# Fitting a minibinder to a bacterial DUF4143 protein

How does a small, water-soluble protein cover a surface rich in aromatic rings? That is the problem posed by this site on a bacterial DUF4143 domain-containing protein. Its helices present phenylalanine, tryptophan and tyrosine, interspersed with charged and polar groups. A binder has to match the shape of the oily parts while accommodating polar atoms that would otherwise face water.

The target sequence: MDLPPNQSPFLWEPIKTGKSNKQQLTTEKGEWFGKAFEYFILMEILAYNSYNEVDFDINFWRTKSGLEVDFILDGGEVAIETKGSPQVHKRDLLPLNAFIEEYSPQNTIVVCNEREERVYQNIRILLWRKFLRDLWQGKIIR

The starting binder, 74 residues long: MDFIKSLLKELREEIEKYDDPTDLADVTFEFIVELLKKLEGSEDDEKAEKLIEEFFKEARKIIIEVAKKKKKKQ

Folding the sequences together gives this model.
């Protein structure tokens, strides 16, 4: 059983040339956009945590096989993956599905740059503005 | 490096004008776009990575500080 690692989510990893694609940004071709999007969402979660003086942990989850979920909140109760691409495909959900199977979180979310929000199985796929609105309204974690 | 400091100074000044957290997030996103635009086409990946890392390290501090300040006004 792979437990959430207790490591800082601020580990910056080099982005291989040509891997990152930006969405709805004027730059459109940022090789750094995917990681920047991830950090943007993290900063907002940290600000919410500090603003409400809610003391929840923020971790990431990575298995030996290479599955990774960007943010695990409150000991596994909330799992959040970020996707800066214009489309979220079923294969993008594999890490979250693996996490759900193992830990049964209360909330499972993909925060994305997609035009429309939707629910796929037990996973909420939210445009980042909607996610942040819900976050600050206490609908994601309290 | 002077570019990062200037961008962060502008970020702080701009986000302090708003009280709604979602408005602050919109502004912050615009500054991230500006950062990425300045780095687009960079030939030095290591320098670009360092600039991005420095921006997010400092922006996080600013956003948390401003968020705490605005809570005390509510």
């Amino acid at each position: 059983m792979d437990l959430p690692p207790n490591q800082s989510p601020f580990l910056w990893e080099p982005i291989k040339t040509g891997k990152s694609n930006k969405q709805q940004l004027t730059t459109e071709k940022g090789e750094w956009f995917g990681k920047a999007f991830e950090y943007f969402i993290l900063m907002e979660i940290l600000a919410y945590n500090s603003y409400n003086e809610v003391d929840f942990d923020i971790n990431f989850w990575r298995t030996k096989s290479g599955l990774e979920v960007d943010f695990i909140l409150d000991g596994g109760e909330v799992a959040i993956e970020t996707k800066g691409s214009p489309q979220v495909h079923k294969r993008d959900l594999l890490p979250l599905n693996a996490f759900i199977e193992e830990y049964s979180p209360q909330n499972t979310i993909v925060v994305c740059n997609e035009r429309e929000e939707r629910v796929y199985q037990n996973i909420r796929i939210l445009l980042w503005r909607k996610f942040l609105r819900d976050l600050w309204q206490g609908k994601i974690i309290r | 490096m002077d570019f990062i400091k200037s961008l962060l100074k502008e970020l702080r000044e701009e986000i302090e004008k708003y009280d709604d957290p979602t408005d602050l997030a919109d502004v912050t996103f615009e500054f991230i776009v500006e950062l990425l635009k300045k780095l687009e086409g960079s030939e030095d990946d290591e320098k670009a990575e360092k600039l991005i890392e420095e921006f997010f390290k400092e922006a996080r501090k600013i956003i948390i500080e401003v968020a705490k300040k605005k809570k005390k006004k509510q």

Every structure and binding outcome here comes from computation, and none from measurement. The binder meets the target mainly through its second and third helices. Each variant makes one change to the running best, which at first is the starting design.

## D26Q

What happens to predicted affinity when D26Q is introduced? It falls sharply. Asp26, in the binder's second helix, forms a salt bridge with the target's Arg129. Glutamine is longer and uncharged, and it only grazes the target's Trp128. The pose shifts, with binder Thr28 leaving target Phe40 and binder Leu36 leaving target Phe33. The charge pair probably helps hold this helix in position.

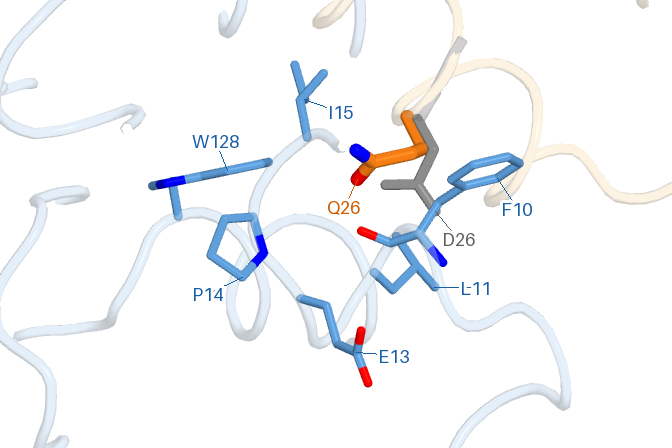
D26Q near target Trp128, Phe10 and Leu11, with the old binder overlaid on the new pose, the old side chain gray, the new one orange and target residues blue. Dashes in these pictures mark polar contacts in a single prediction; the description keeps to bonds found in a majority of the models.

## A59F

Is A59F neutral for predicted binding? No, it is detrimental. Ala59, in the third helix, scarcely reaches the target's Met43, whereas phenylalanine packs against both Met43 and Phe40. Other contacts appear too, including a salt bridge from binder Asp45 to target Lys22, though binder Leu36 loses target Ala36. These gains do not explain the decline; perhaps the ring is too bulky to fit comfortably.

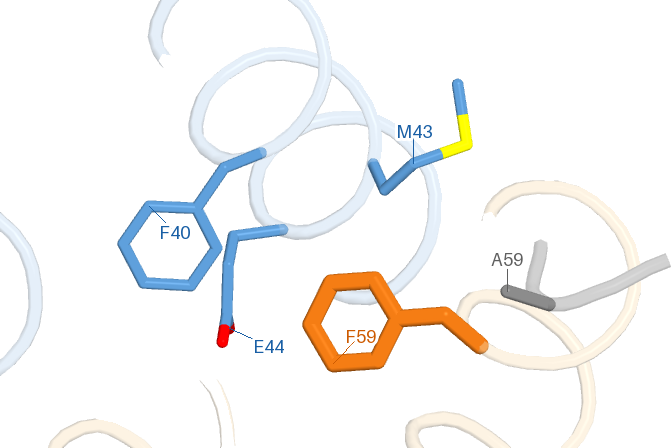
A59F beside target Phe40, Met43 and Glu44.

## A48W

Is A48W predicted to enhance affinity, reduce it or leave it alone? The change reduces it. The methyl group of Ala48, in the third helix, rests against the target's Trp32. Tryptophan makes no steady target contact at all, and new contacts from binder Leu36 and Glu40 to target Thr26 do not compensate. The space beside Trp32 seems to suit a small side chain.

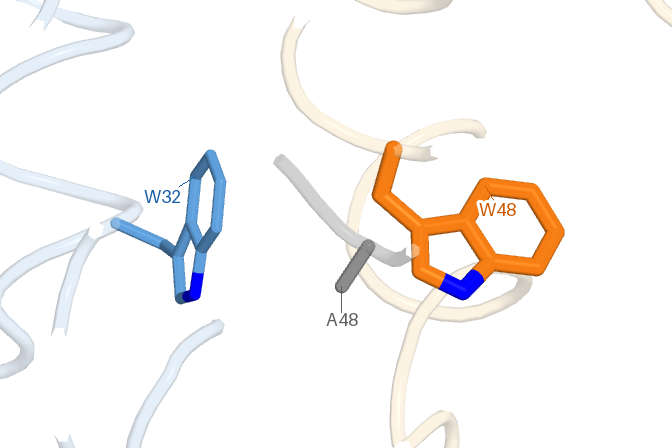
A48W with target Trp32.

## K70M

Is the K70M variant a poorer predicted binder than the running best? No, it is a better one. Neither lysine nor methionine at this position, late in the third helix, touches the target steadily. Elsewhere, binder Thr22 moves from target Arg133 to Trp136, and binder Asp45 loses target Trp32. The contacts offer no clear explanation, so removing the charge may act indirectly, through the binder's own helix. K70M is carried forward into the running best.

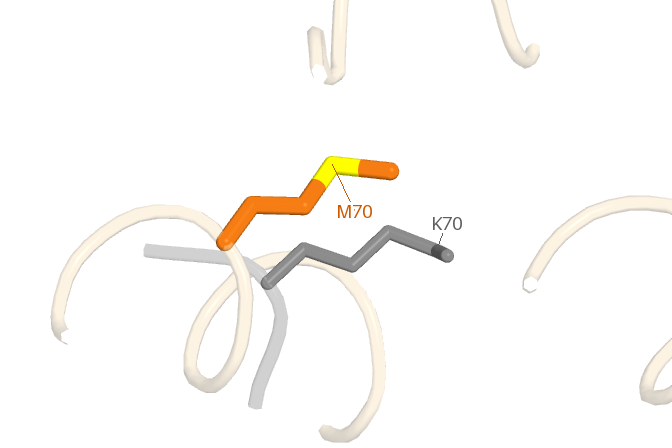
K70M, with no target residue close enough to be drawn.

## F56Y

Does the F56Y variant lose predicted affinity? Yes, a great deal. Phe56, in the third helix, sits among the target's Ala36, Tyr39, Phe40 and Met43. Tyrosine keeps these neighbors, reaches target Trp12 and hydrogen-bonds to the backbone of Ala36, while binder Leu36 loses target Trp32. A likely reading is that this oily pocket accommodates a hydroxyl poorly, and the hydrogen bond cannot repay the cost of taking it out of water.

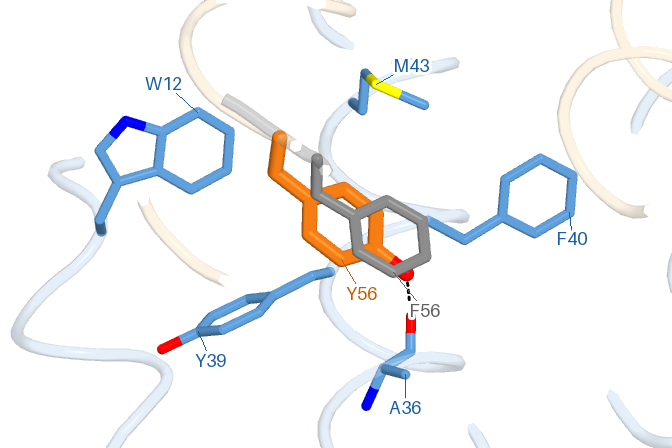
F56Y among target Trp12, Ala36, Tyr39, Phe40 and Met43.

## E49M

What is the predicted binding outcome of E49M? There is no meaningful shift. Glu49, in the third helix, hydrogen-bonds to the target's Ser20 and lies against Trp32. Methionine gives up the hydrogen bond, keeps Trp32 and adds Lys35. As the pose moves, binder Leu39 and Asp45 pick up target Trp32, but binder Lys71 loses its bond to the target's Tyr51 backbone. Gains and losses appear to cancel, and Glu49 stays.

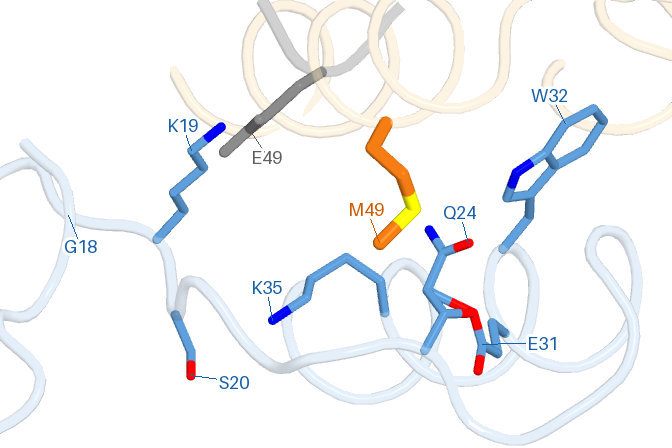
E49M near target Ser20, Trp32 and Lys35.

## D45E

How does predicted affinity respond to D45E? It holds steady. In the running best, Asp45 of the third helix lies against the target's Lys22 and Leu25. Glutamate carries the same charge one carbon farther out, where it hydrogen-bonds to target Thr17 and rests on Trp32. Either set of partners seems to serve, and the change is not kept.

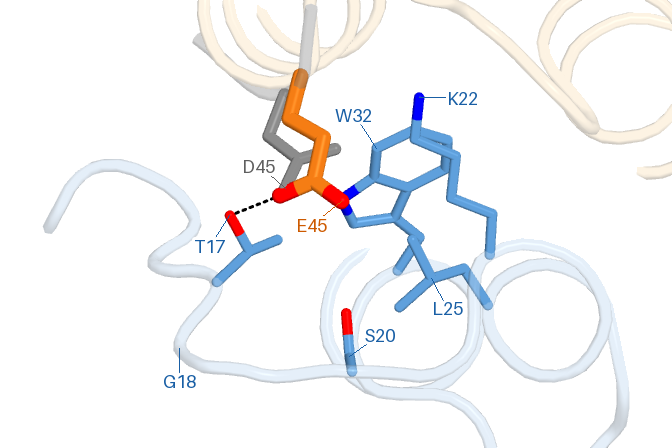
D45E near target Thr17, Lys22, Leu25 and Trp32, with the old binder overlaid on the new pose.

## F29M

Is F29M a neutral change for predicted binding? No, it is beneficial. Phe29, in the second helix, packs against the target's Phe33, Phe40 and Trp128. Methionine retains Phe40 and Trp128 and lets go of Phe33. Since the variant improves while losing a contact, a less bulky hydrophobic side chain may simply fit better among these rings. F29M joins K70M in the running best.

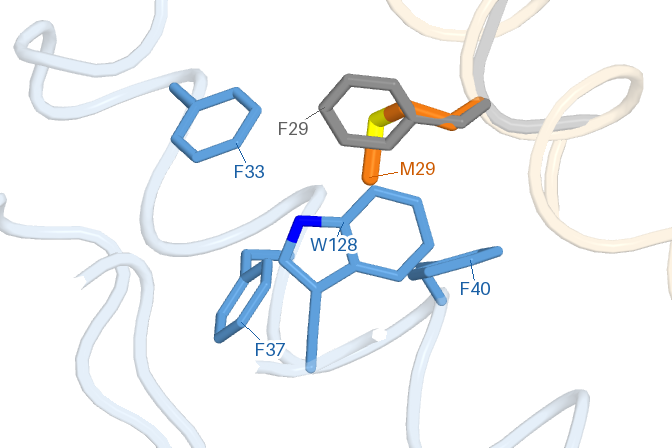
F29M among target Phe33, Phe37, Phe40 and Trp128, with the old binder overlaid on the new pose.

## I64V

Does I64V count as affinity-enhancing, affinity-reducing or neutral in the predictions? It is affinity-reducing. Ile64, in the third helix, covers the target's Leu46 and Ala47. Valine, a carbon smaller, touches Ala47 and Ser50 but misses Leu46. Binder Gln74 also loses its hydrogen bond to target Tyr51, although binder Glu53 gains one to target Tyr39. Isoleucine's reach to a hydrophobic partner probably matters here.

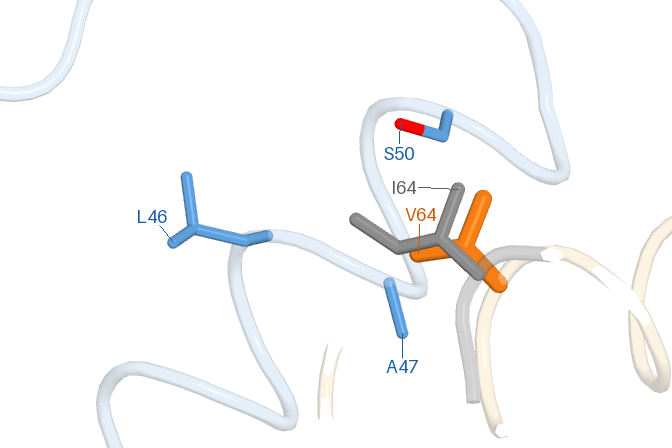
I64V beside target Leu46, Ala47 and Ser50.

## E53K

Is the E53K variant expected to bind more poorly than the running best? Yes, it is a poorer binder. Glu53, in the third helix, lies against the target's Pro14 and Tyr39. Lysine reverses the charge and only brushes Tyr39. The pose shifts, and binder Gln74 loses its hydrogen bond to target Tyr51. Glutamate has no salt bridge here, so the cost may come from lost packing as much as from charge.

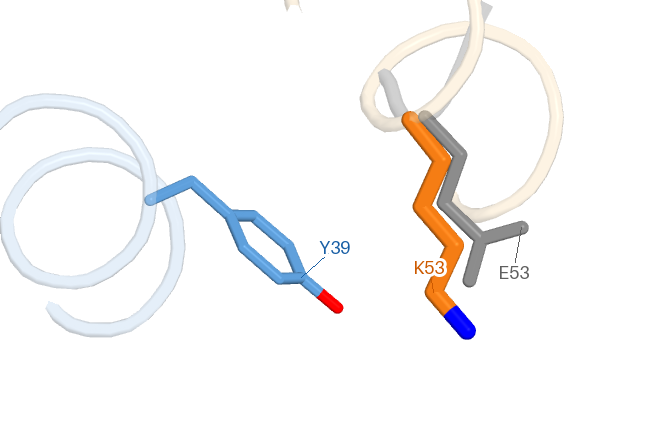
E53K beside target Tyr39, with the old binder overlaid on the new pose.

## Q74F

Does Q74F cost the binder predicted affinity? Yes, the loss is large. Gln74, the binder's last residue, lies beyond the third helix and hydrogen-bonds to the target's Tyr51. Phenylalanine cannot make that bond and hardly meets the tyrosine ring. In the shifted pose, binder Pro21 loses Tyr51 and binder Thr22 loses target Trp136. The terminal polar contact may therefore help secure the start of the second helix as well.

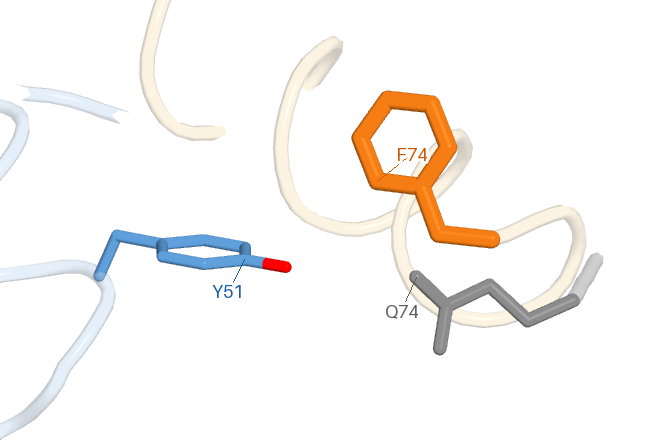
Q74F near target Tyr51, with the old binder overlaid on the new pose.

## L36F

What is the modelled outcome of L36F for binding? Affinity declines. Leu36, in the second helix, nestles against the target's Trp32, Phe33 and Ala36. Phenylalanine trades Trp32 for target Leu25, and the pose shifts. Binder Ala25 gains target Phe40 and Glu44, but binder Ile64 loses target Ala47 and binder Lys71 loses its bond to the target's Tyr51 backbone. The larger ring seems to fit at the expense of distant contacts.

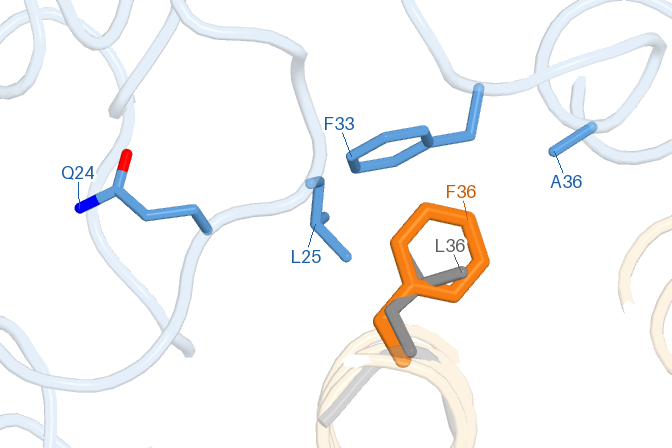
L36F near target Leu25, Phe33 and Ala36, with the old binder overlaid on the new pose.

## K68R

What happens to predicted affinity with K68R? It stays about the same. Lys68, in the third helix, only skims the target's Ser50. Arginine keeps the positive charge and forms a hydrogen bond with that serine. Such a bond at the rim probably offers little over bonding to water, and the running best keeps its lysine.

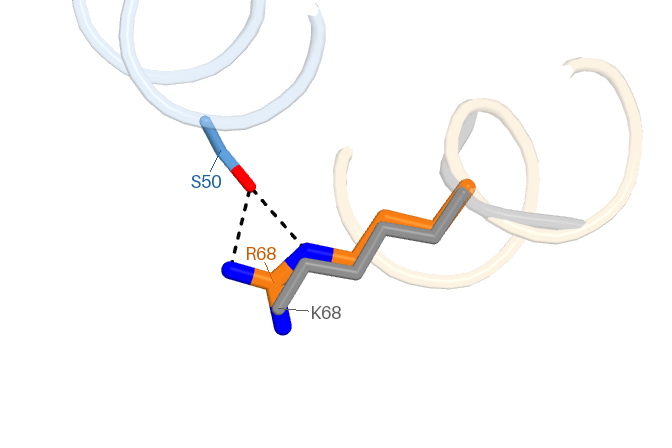
K68R beside target Ser50.

## K71D

Is K71D neutral as far as predicted binding goes? No, it is strongly detrimental. Lys71, late in the third helix, lies along the target's Tyr51 and hydrogen-bonds to its backbone. Aspartate still touches and hydrogen-bonds to Tyr51, but the backbone bond is gone. The pose shifts, and binder Pro21 and Gln74 both lose Tyr51. A short acid apparently cannot stand in for a long, positive hydrogen-bond donor.

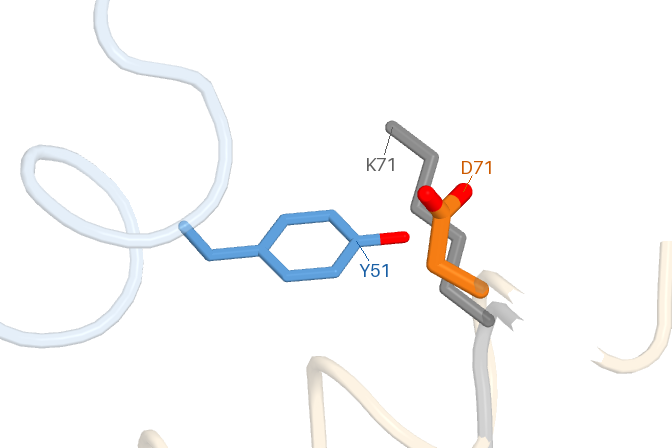
K71D beside target Tyr51, with the old binder overlaid on the new pose.

## D26V

Is D26V predicted to raise affinity, lower it or make no difference? The change lowers it greatly. Valine replaces Asp26's salt bridge to target Arg129 with packing against target Trp128. Binder Thr22 also loses target Trp136, and new contacts from binder Ala25 and Ala67 do not make up the difference. Both polar glutamine and hydrophobic valine fare badly here, which points to the negative charge as the important feature.

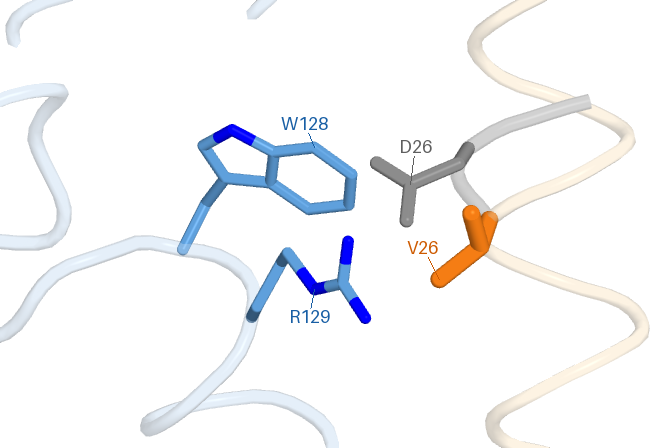
D26V beside target Trp128 and Arg129.

## M29V

Is the M29V variant a poorer predicted binder than the running best? No, the two are about equivalent. Valine keeps methionine's contacts with the target's Phe40 and Trp128 and adds Trp12. As the pose shifts, binder Ala25 gains target Phe40 and Glu44, while binder Thr28, Arg60 and Ile64 lose some packing. The result suggests that reduced bulk matters more here than anything peculiar to methionine. Met29 stays.

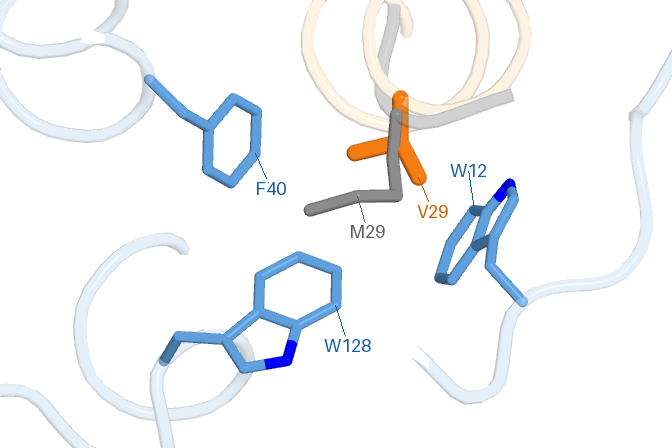
M29V among target Trp12, Phe40 and Trp128, with the old binder overlaid on the new pose.

## T28A

Does the T28A variant lose predicted affinity? Yes, it does. Thr28, in the second helix, packs against the target's Phe40, while alanine only grazes Phe40 and Met43. Binder Ala25 picks up Phe40, but binder Ile64 loses target Ala47 and binder Lys71 loses its bond to the target's Tyr51 backbone. Threonine's extra volume probably helps seat the helix.

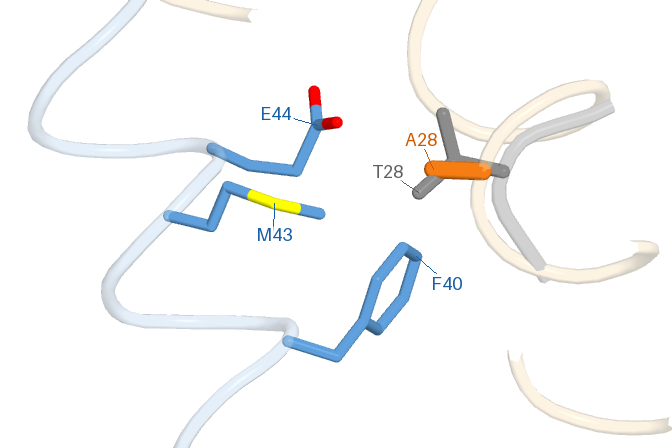
T28A near target Phe40, Met43 and Glu44.

## The final design

The best design overall carries K70M and F29M. It is predicted to bind better than the starting design, and its interface is modelled with confidence.

The final sequence: MDFIKSLLKELREEIEKYDDPTDLADVTMEFIVELLKKLEGSEDDEKAEKLIEEFFKEARKIIIEVAKKMKKKQ

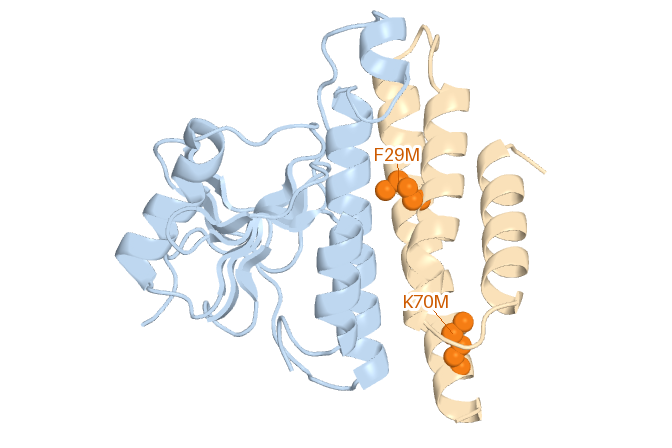
The whole final complex, with the target pale blue, the binder pale orange and the changed side chains, Met29 and Met70, as orange spheres.

## What this target wants from a binder

The predictions favor a closely fitted hydrophobic center. Binder Phe56 occupies the pocket formed by target Ala36, Tyr39, Phe40 and Met43, and does best without a hydroxyl. Position 29 prefers methionine or valine to phenylalanine against target Phe40 and Trp128. Binder Thr28, Leu36, Glu53 and Ile64 each pack against the target and outperform the replacement tried. Binder Ile32, Ile52, Arg60 and Ile63 also line the interface, but are untested.

Around that center, the predictions favor specific polar partners: an acid at binder position 26 for target Arg129, and lysine at 71 and glutamine at 74 for target Tyr51. Binder positions 45, 49 and 68 tolerate the changes tried, and methionine is preferred to lysine at 70, away from the target.

The predictions argue against large aromatic rings at binder positions 36, 48, 59 and 74, against trimming Thr28 or Ile64, and against reversing the charge at 53 or 71. On this surface, an added contact is no guarantee of better predicted binding.